Interviewer: The target is an ASCH domain-containing protein from Actinomycetes, possibly just one domain of it: MRAITVQQPWAWAILRGGKNVENRANRRGAAAAKKQFNHQGTVLIHAGQRYAGAEAHSRVQHLSAVDPGMPGAPQSDTAWAFGAFLGTAILVSVHTSEECYDPATGRLCSPWADDHAAHLVLAAPKVLRRPVPHQGQLGLWHVTDSTVLSQIRRQSL

The starting binder is a nanobody, numbered sequentially along its chain: EVQLVESGGGLVQAGGSLRLSCAASGFTFRNSVVTWYRQAPGKEREWVAAIIINDQTIYADSVKGRFTISRDNSKNTVYLQMNSLKPEDTAVYYCNVLDMKNKKLVGSYWGQGTQVTVSS

Folding the sequences together gives this model.
Amino acid sequence: MRAITVQQPWAWAILRGGKNVENRANRRGAAAAKKQFNHQGTVLIHAGQRYAGAEAHSRVQHLSAVDPGMPGAPQSDTAWAFGAFLGTAILVSVHTSEECYDPATGRLCSPWADDHAAHLVLAAPKVLRRPVPHQGQLGLWHVTDSTVLSQIRRQSL
Amino acid sequence: EVQLVESGGGLVQAGGSLRLSCAASGFTFRNSVVTWYRQAPGKEREWVAAIIINDQTIYADSVKGRFTISRDNSKNTVYLQMNSLKPEDTAVYYCNVLDMKNKKLVGSYWGQGTQVTVSS
Repeated sequence: MRAITVQQPWAWAILRGGKNVENRANRRGAAAAKKQFNHQGTVLIHAGQRYAGAEAHSRVQHLSAVDPGMPGAPQSDTAWAFGAFLGTAILVSVHTSEECYDPATGRLCSPWADDHAAHLVLAAPKVLRRPVPHQGQLGLWHVTDSTVLSQIRRQSL
Repeated sequence: EVQLVESGGGLVQAGGSLRLSCAASGFTFRNSVVTWYRQAPGKEREWVAAIIINDQTIYADSVKGRFTISRDNSKNTVYLQMNSLKPEDTAVYYCNVLDMKNKKLVGSYWGQGTQVTVSS
């Protein structure tokens, strides 16, 4: 089963906040990042060890669908999960910001989308009942631990 | 102007059936990714069925074998046929659309929702 590792609060935003585009860039540009994510289908959403920071927190608060319940800042709120699989989504397609930019409106494909990035279009997010602890990896990676896969599958995915 | 209108909700006895519709105006469902979600009171919103690229259909385990998603491009409408309904299926059902062109996202839209109530 394939996975992507995402920093919080972006992982929460994908699974609960309506984030339909995940941004990926590397030193070789958006086209190279697009090639790294050559997959269509289910991906596990893994939360990394680090919080992306206050600017990311504010953006998720601003863009998330209303009701409710984005946790507060992580220093005093244990609702955030790190270093774990949190859910699944369907990776529908990948394109670059250049491919979706509309010069007539000045807009990208989504309010979640960034310039100079590959855009992973995500649908059908599903939250696991319980986080499954696991180390993350870069890019689009394969989960090979059969015990971990059994735990994930037992949660009615 | 893009609009999505869900319909077909209502009150039904356990074991009964309903057919939900999501009708679009202002764009076409051809090549769109369409997902039906539901949200019960006090619970998180969850997806139940989707049509993704190449008309592949996927279902949540809780509804497999009971629900069927379909697309009628001539009527610009997506349906959710819900059979063998259970009280646990009681929720507001929402249609979400990712409007796609040449594998690129060009729009994302939500309907207002339609109430489904299953009495025991």

How does it sit?

Designer: It lies against the target's strands and neighboring loops. From CDR1 and CDR2, Val33 and Ile53 meet target Val92, while Ile52 and Ile58 meet target Ile90. In CDR3, Leu98 rests on target Ala123, and Lys103, Lys104 and Leu105 reach the surface around target Ser93, His95 and Val121. Framework Trp47 hydrogen-bonds to the backbone of target Ala124, and Glu44 forms a salt bridge with target Arg16. All structures and outcomes here are computer predictions, not measurements.

Interviewer: What happens with p.Ile52Thr, p.Ile53Asp and p.Lys104Arg together?

Designer: That mutant is expected to reduce affinity, and it has no reliable docked position. Polar groups replace the isoleucines against target Ile90 and Val92, and arginine alters the fit beside target His95 and Glu99. Any of these could be responsible. The starting design remains the template, meaning the best so far.

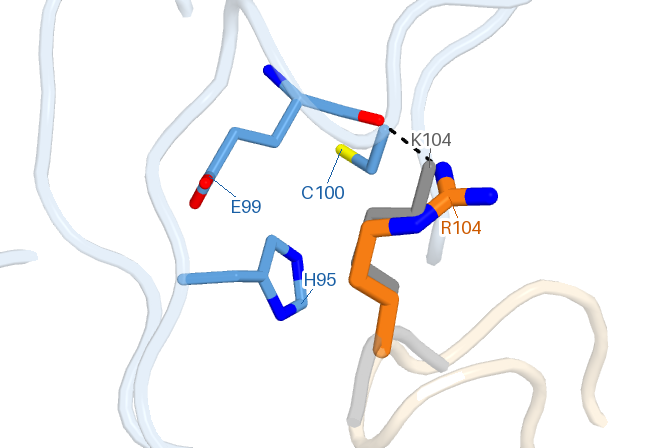
Binder p.Lys104Arg near target His95, Glu99 and Cys100, with the old side chain gray, the new one orange and target residues blue. Throughout, dashed lines are the polar contacts of just the one model drawn; some don't hold up in repeat predictions, and the text doesn't count them.

Interviewer: And p.Lys104Glu alone?

Designer: It is predicted to diminish binding. Lys104 lies against target His95 and Glu99 and hydrogen-bonds to the latter's backbone. With glutamate, no convincing complex forms, plausibly because one negative charge now faces another.

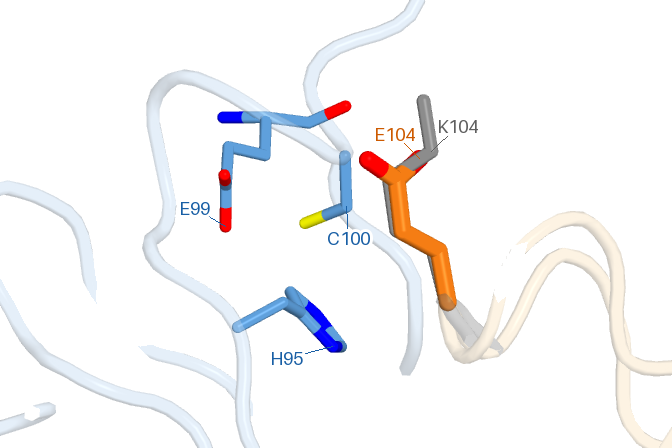
Binder p.Lys104Glu beside target His95, Glu99 and Cys100.

Interviewer: How about p.Ile53His, p.Lys104Arg and p.Leu105Val?

Designer: The combination is computed to be unfavorable, and its placement is uncertain. Histidine puts a polar ring by target Val92, arginine keeps the charge but changes its shape, and valine may fall short of target Cys109 and Val121, which Leu105 touches. Their effects can't be separated.

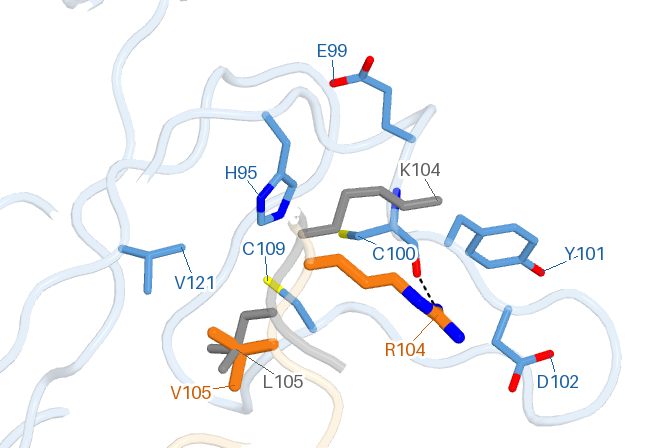
Binder p.Lys104Arg and p.Leu105Val with target His95, Glu99, Cys109 and Val121.

Interviewer: What do p.Asn54Tyr, p.Leu98Ile and p.Leu105Tyr do?

Designer: Together they are predicted to be harmful, leaving no dependable arrangement. Asn54 has no stable partner in the template. Isoleucine branches closer to the backbone beside target Ala123, and tyrosine might crowd target Cys109 and Val121, but neither is tested alone.

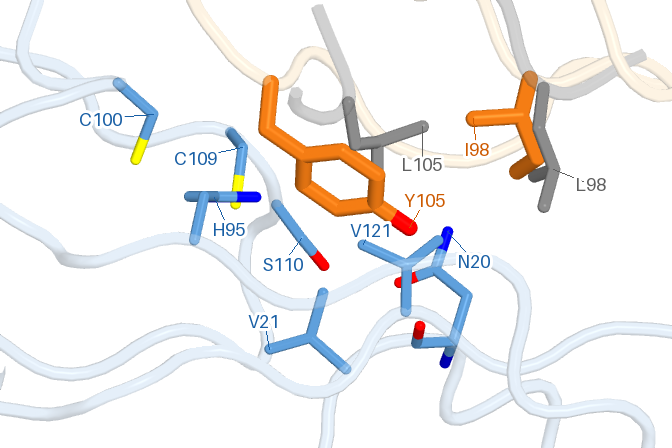
Binder p.Leu105Tyr and p.Leu98Ile overlaid on the template's pose, near target Asn20, Cys109 and Val121.

Interviewer: What about p.Thr35Trp in CDR1?

Designer: Expect it to reduce affinity. Thr35 fits against target Ala124, and the mutant doesn't dock convincingly. The likely reason is too little room for an indole ring.

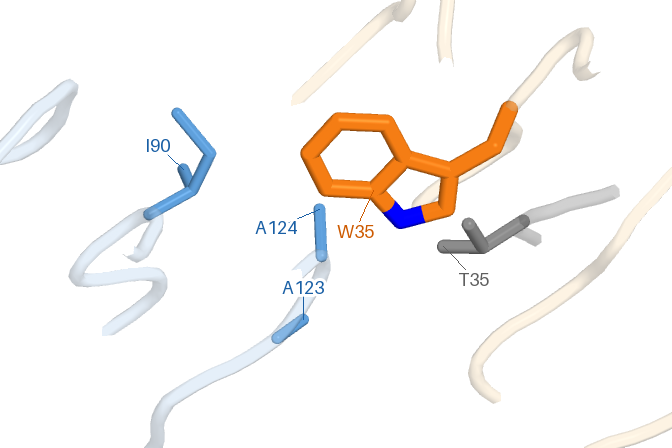
Binder p.Thr35Trp near target Ile90, Ala123 and Ala124.

Interviewer: And p.Leu98Pro in CDR3?

Designer: Proline is computed to be unfavorable, with no trustworthy pose. It lacks leucine's reach toward target Ala123, and it may also distort the base of the loop by restricting the backbone and removing its amide hydrogen.

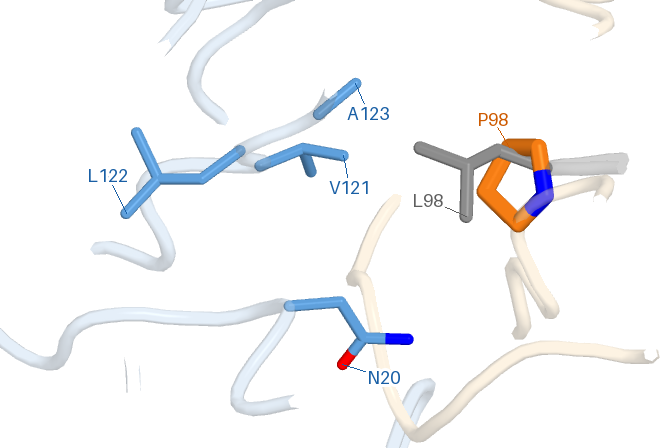
Binder p.Leu98Pro superimposed on the template's pose, with target Val121, Leu122 and Ala123.

Interviewer: How does p.Ile58Tyr in CDR2 fare?

Designer: It is predicted to boost binding, and becomes the template. Tyrosine keeps the contact with target Ile90 and extends to Gly41. Nearby, binder Ile52 now leans on target Gln40, and binder Asn54 hydrogen-bonds to it. The broad ring seems to seat CDR2 against this target loop.

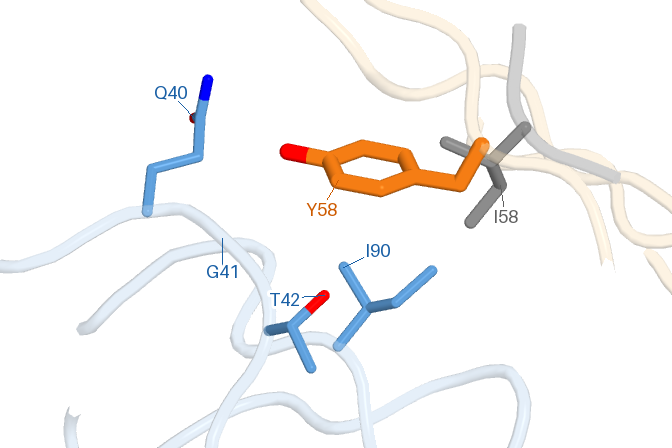
Binder p.Ile58Tyr among target Gln40, Gly41, Thr42 and Ile90.

Interviewer: Then p.Tyr58Pro?

Designer: This substitution is expected to reduce affinity. Proline only grazes target Ile90 and misses Gly41. Binder Ile52 returns to Ile90, and both it and Asn54 lose target Gln40. Binder Asp61 gains a salt bridge to target Lys126, and Glu44 sits closer against target Arg16, but these apparently don't compensate. Tyr58 stays.

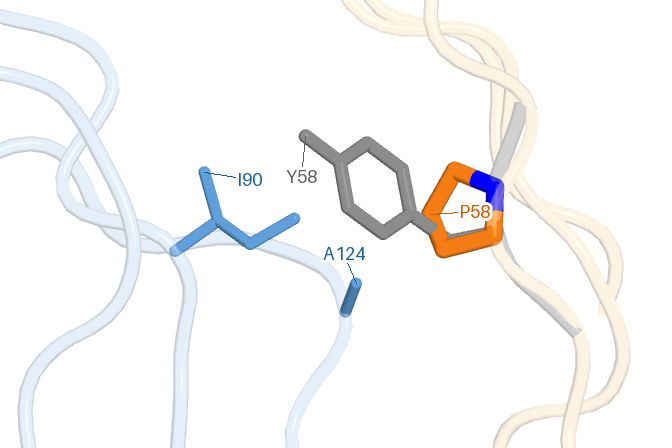
Binder p.Tyr58Pro near target Ile90 and Ala124, with the template overlaid on the new pose.

Interviewer: What of p.Gln56Asp, p.Leu98Glu and p.Lys103Asp?

Designer: They are predicted to diminish binding sharply, and the docking becomes unreliable. In the template, Gln56 brushes target Gln40, Leu98 lightly meets target Val121 through Ala123, and the backbone of Lys103 bonds to target Ser93. Glutamate at that largely nonpolar patch could be costly, though the other new acids may contribute.

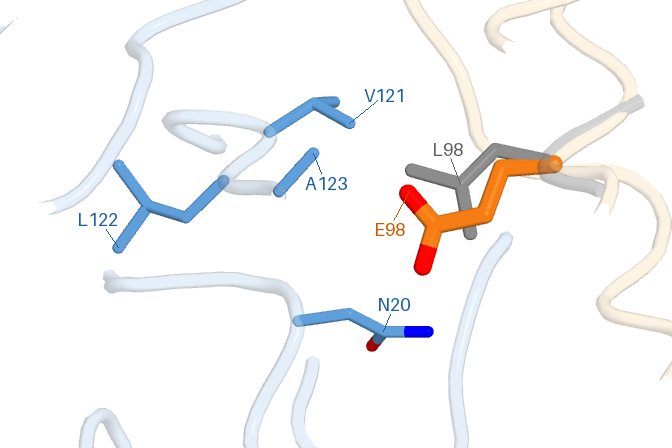
Binder p.Leu98Glu placed on the template's pose, near target Asn20, Val121 and Ala123.

Interviewer: And p.Val33Ala, p.Asn54Gln and p.Leu105Ile?

Designer: These are computed to be strongly unfavorable, with no settled binding position. Alanine offers target Val92 less surface, glutamine may overshoot the hydrogen bond to target Gln40, and isoleucine changes the shape presented to target Cys109 and Val121. Conservative substitutions can evidently be costly in combination.

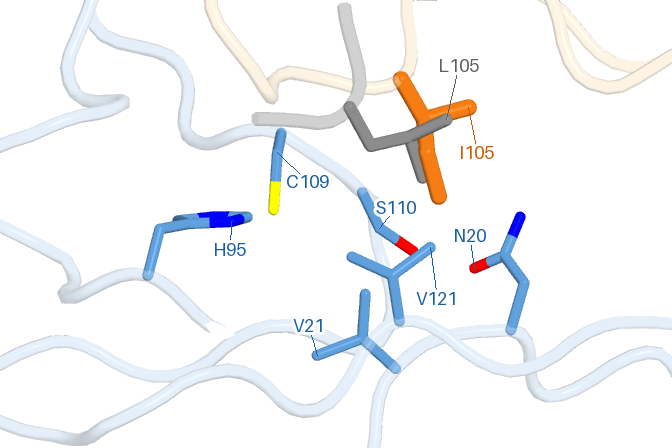
Binder p.Leu105Ile near target Val21, Cys109 and Val121.

Interviewer: What about p.Ile53Asn, p.Leu98Met and p.Lys103Asp?

Designer: This mutant is expected to enhance affinity greatly, and it takes over as the template. Ile53 only skims the target, whereas Asn53 hydrogen-bonds to target Gln40. Flexible Met98 settles against target Ala123, firming up leucine's light contact. Asp103 keeps the backbone bond to target Ser93, adds one to His95, and nestles against Ser93. The credit belongs to the set, but it shows that Asp103, also in the acidic mutant, can be accommodated.

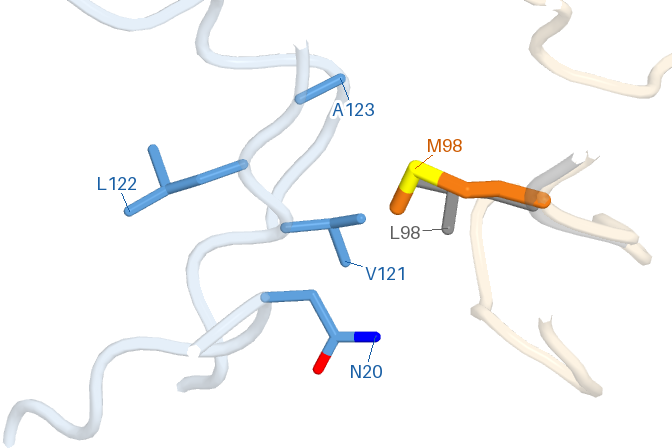
Binder p.Leu98Met with target Asn20, Val121, Leu122 and Ala123.

Interviewer: How do p.Val33Met, p.Ile52His and p.Leu105Val compare?

Designer: They are predicted to be very harmful, and no credible complex emerges. The template's residues touch target Val92, Gln40 and Val121, respectively. Methionine and histidine may crowd their sites while valine leaves a gap, but the cause isn't isolated.

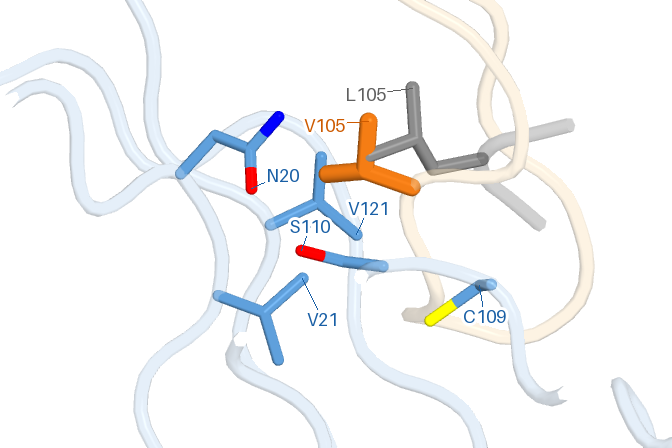
Binder p.Leu105Val overlaid on the template's pose, beside target Val21, Cys109 and Val121.

Interviewer: And p.Tyr58His?

Designer: Histidine is computed to be unfavorable. It touches target Ile90 just as tyrosine does, so the contacts don't explain the difference. Perhaps the smaller, more polar ring covers that hydrophobic residue less well.

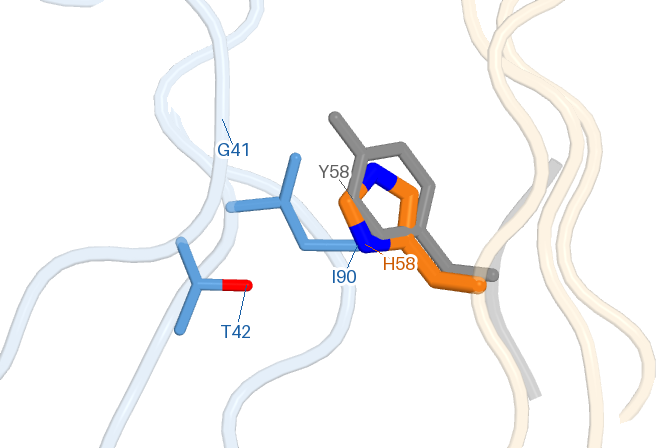
Binder p.Tyr58His near target Gly41, Thr42 and Ile90.

Interviewer: What does p.Asn31Gly do in CDR1?

Designer: It is predicted to diminish binding. Neither residue has a lasting target contact, yet binder Lys104 loses its hydrogen bond to the backbone of target Glu99. Glycine may loosen CDR1 and indirectly shift CDR3.

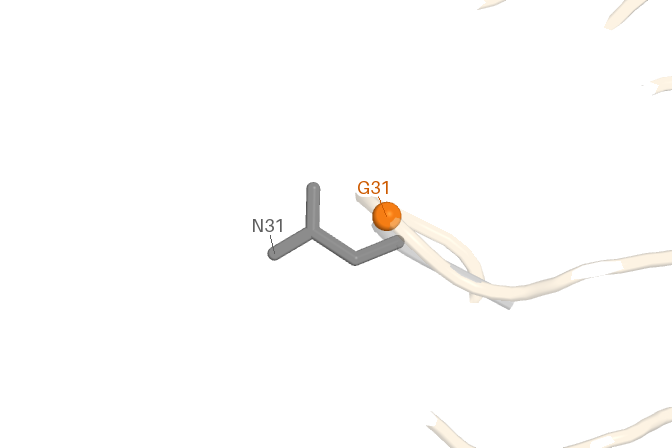
Binder p.Asn31Gly, with no target residue close enough to draw.

Interviewer: How about p.Leu105Gly?

Designer: A large reduction in affinity is expected, and the nanobody can't be placed with confidence. Glycine removes the side chain resting on target Val121 and makes the loop more flexible. Every replacement here, whether valine, isoleucine, tyrosine or glycine, belongs to a mutant that fares worse. That suggests leucine's shape matters, although only glycine is tested alone.

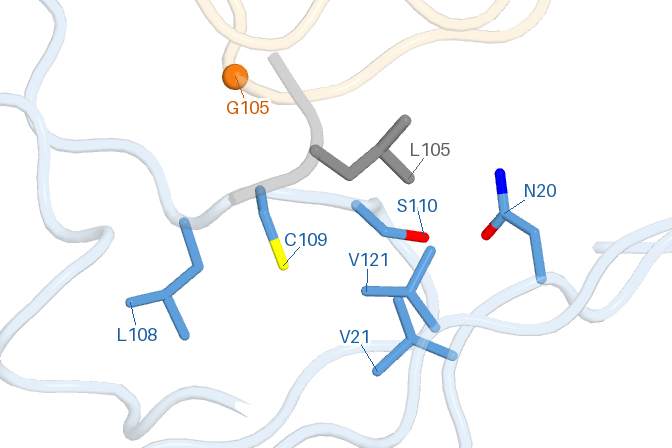
Binder p.Leu105Gly superimposed on the template's pose, near target Val21, Cys109 and Val121.

Interviewer: And p.Tyr58Ile, restoring the starting residue?

Designer: It is computed to be highly unfavorable. Isoleucine still meets target Ile90, but binder Trp47 loses its hydrogen bond to the backbone of target Ala124. Tyrosine may help align the neighboring framework, and it outperforms isoleucine in both backgrounds.

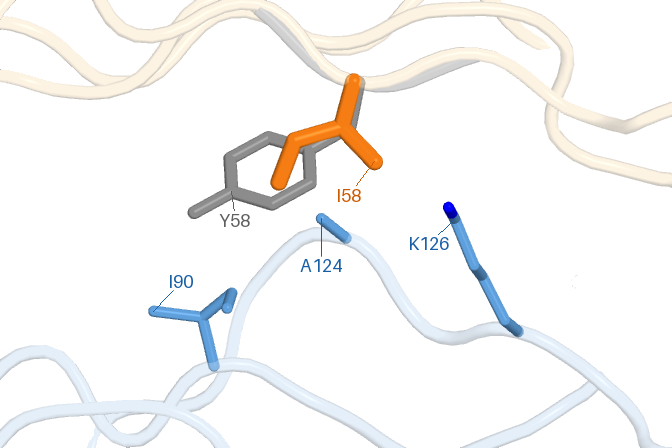
Binder p.Tyr58Ile with target Ile90, Ala124 and Lys126, the template overlaid on the new pose.

Interviewer: What happens with p.Ile52Leu, p.Met98Glu and p.Gly107Ser?

Designer: They are predicted to diminish binding greatly, leaving the docking unresolved. Leucine reshapes the contact with target Gln40, glutamate brings charge to target Ala123, and serine replaces a glycine with no regular target partner. Glu98 again appears in a poorly performing mutant, which is suggestive, but it is never tested alone.

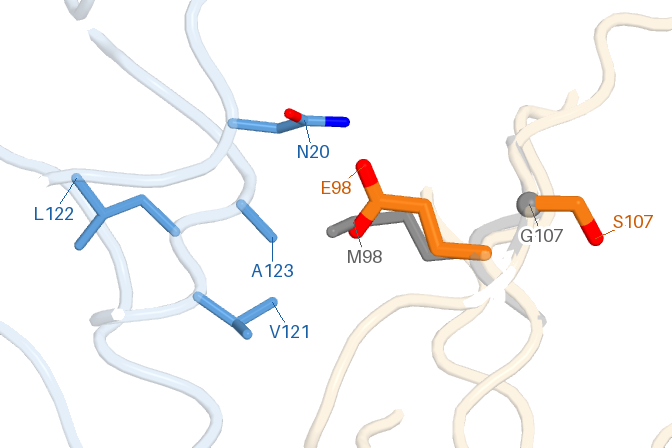
Binder p.Met98Glu and p.Gly107Ser on the template's pose, with target Val121, Leu122 and Ala123.

Interviewer: Which design comes out best overall?

Designer: The one carrying p.Ile53Asn, p.Ile58Tyr, p.Leu98Met and p.Lys103Asp. It is expected to bind far better than the start, though its modelled interface is only moderately confident. Its sequence is: EVQLVESGGGLVQAGGSLRLSCAASGFTFRNSVVTWYRQAPGKEREWVAAIINNDQTYYADSVKGRFTISRDNSKNTVYLQMNSLKPEDTAVYYCNVMDMKNDKLVGSYWGQGTQVTVSS

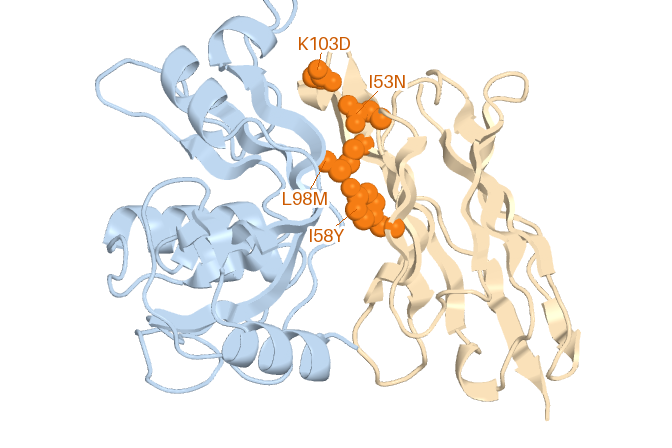
The whole final complex, with the target pale blue, the binder pale orange and side chains that differ from the start as orange spheres.

Interviewer: So what does this target want from a binder?

Designer: The predictions favor nonpolar contact along its strands, with hydrogen bonds around the edges. Binder Tyr58 covers target Ile90, where the large aromatic beats every alternative tried. Val33 meets target Val92, Met98 meets target Ala123, and Met100 and Leu105 meet target Val121. Target Gln40 takes hydrogen bonds from the short amides of binder Asn53 and Asn54, with Ile52 alongside.

In CDR3, the backbone of Asp103 bonds to target Ser93 and His95, and the long, positive Lys104 suits target Glu99. The framework contributes Trp47's bond to target Ala124 and Glu44's salt bridge to target Arg16.

The predictions argue against an acid at binder position 104 and probably at 98, tryptophan at 35, proline at 58 or 98, and glycine at 105 or even at 31, which makes no steady contact with the target.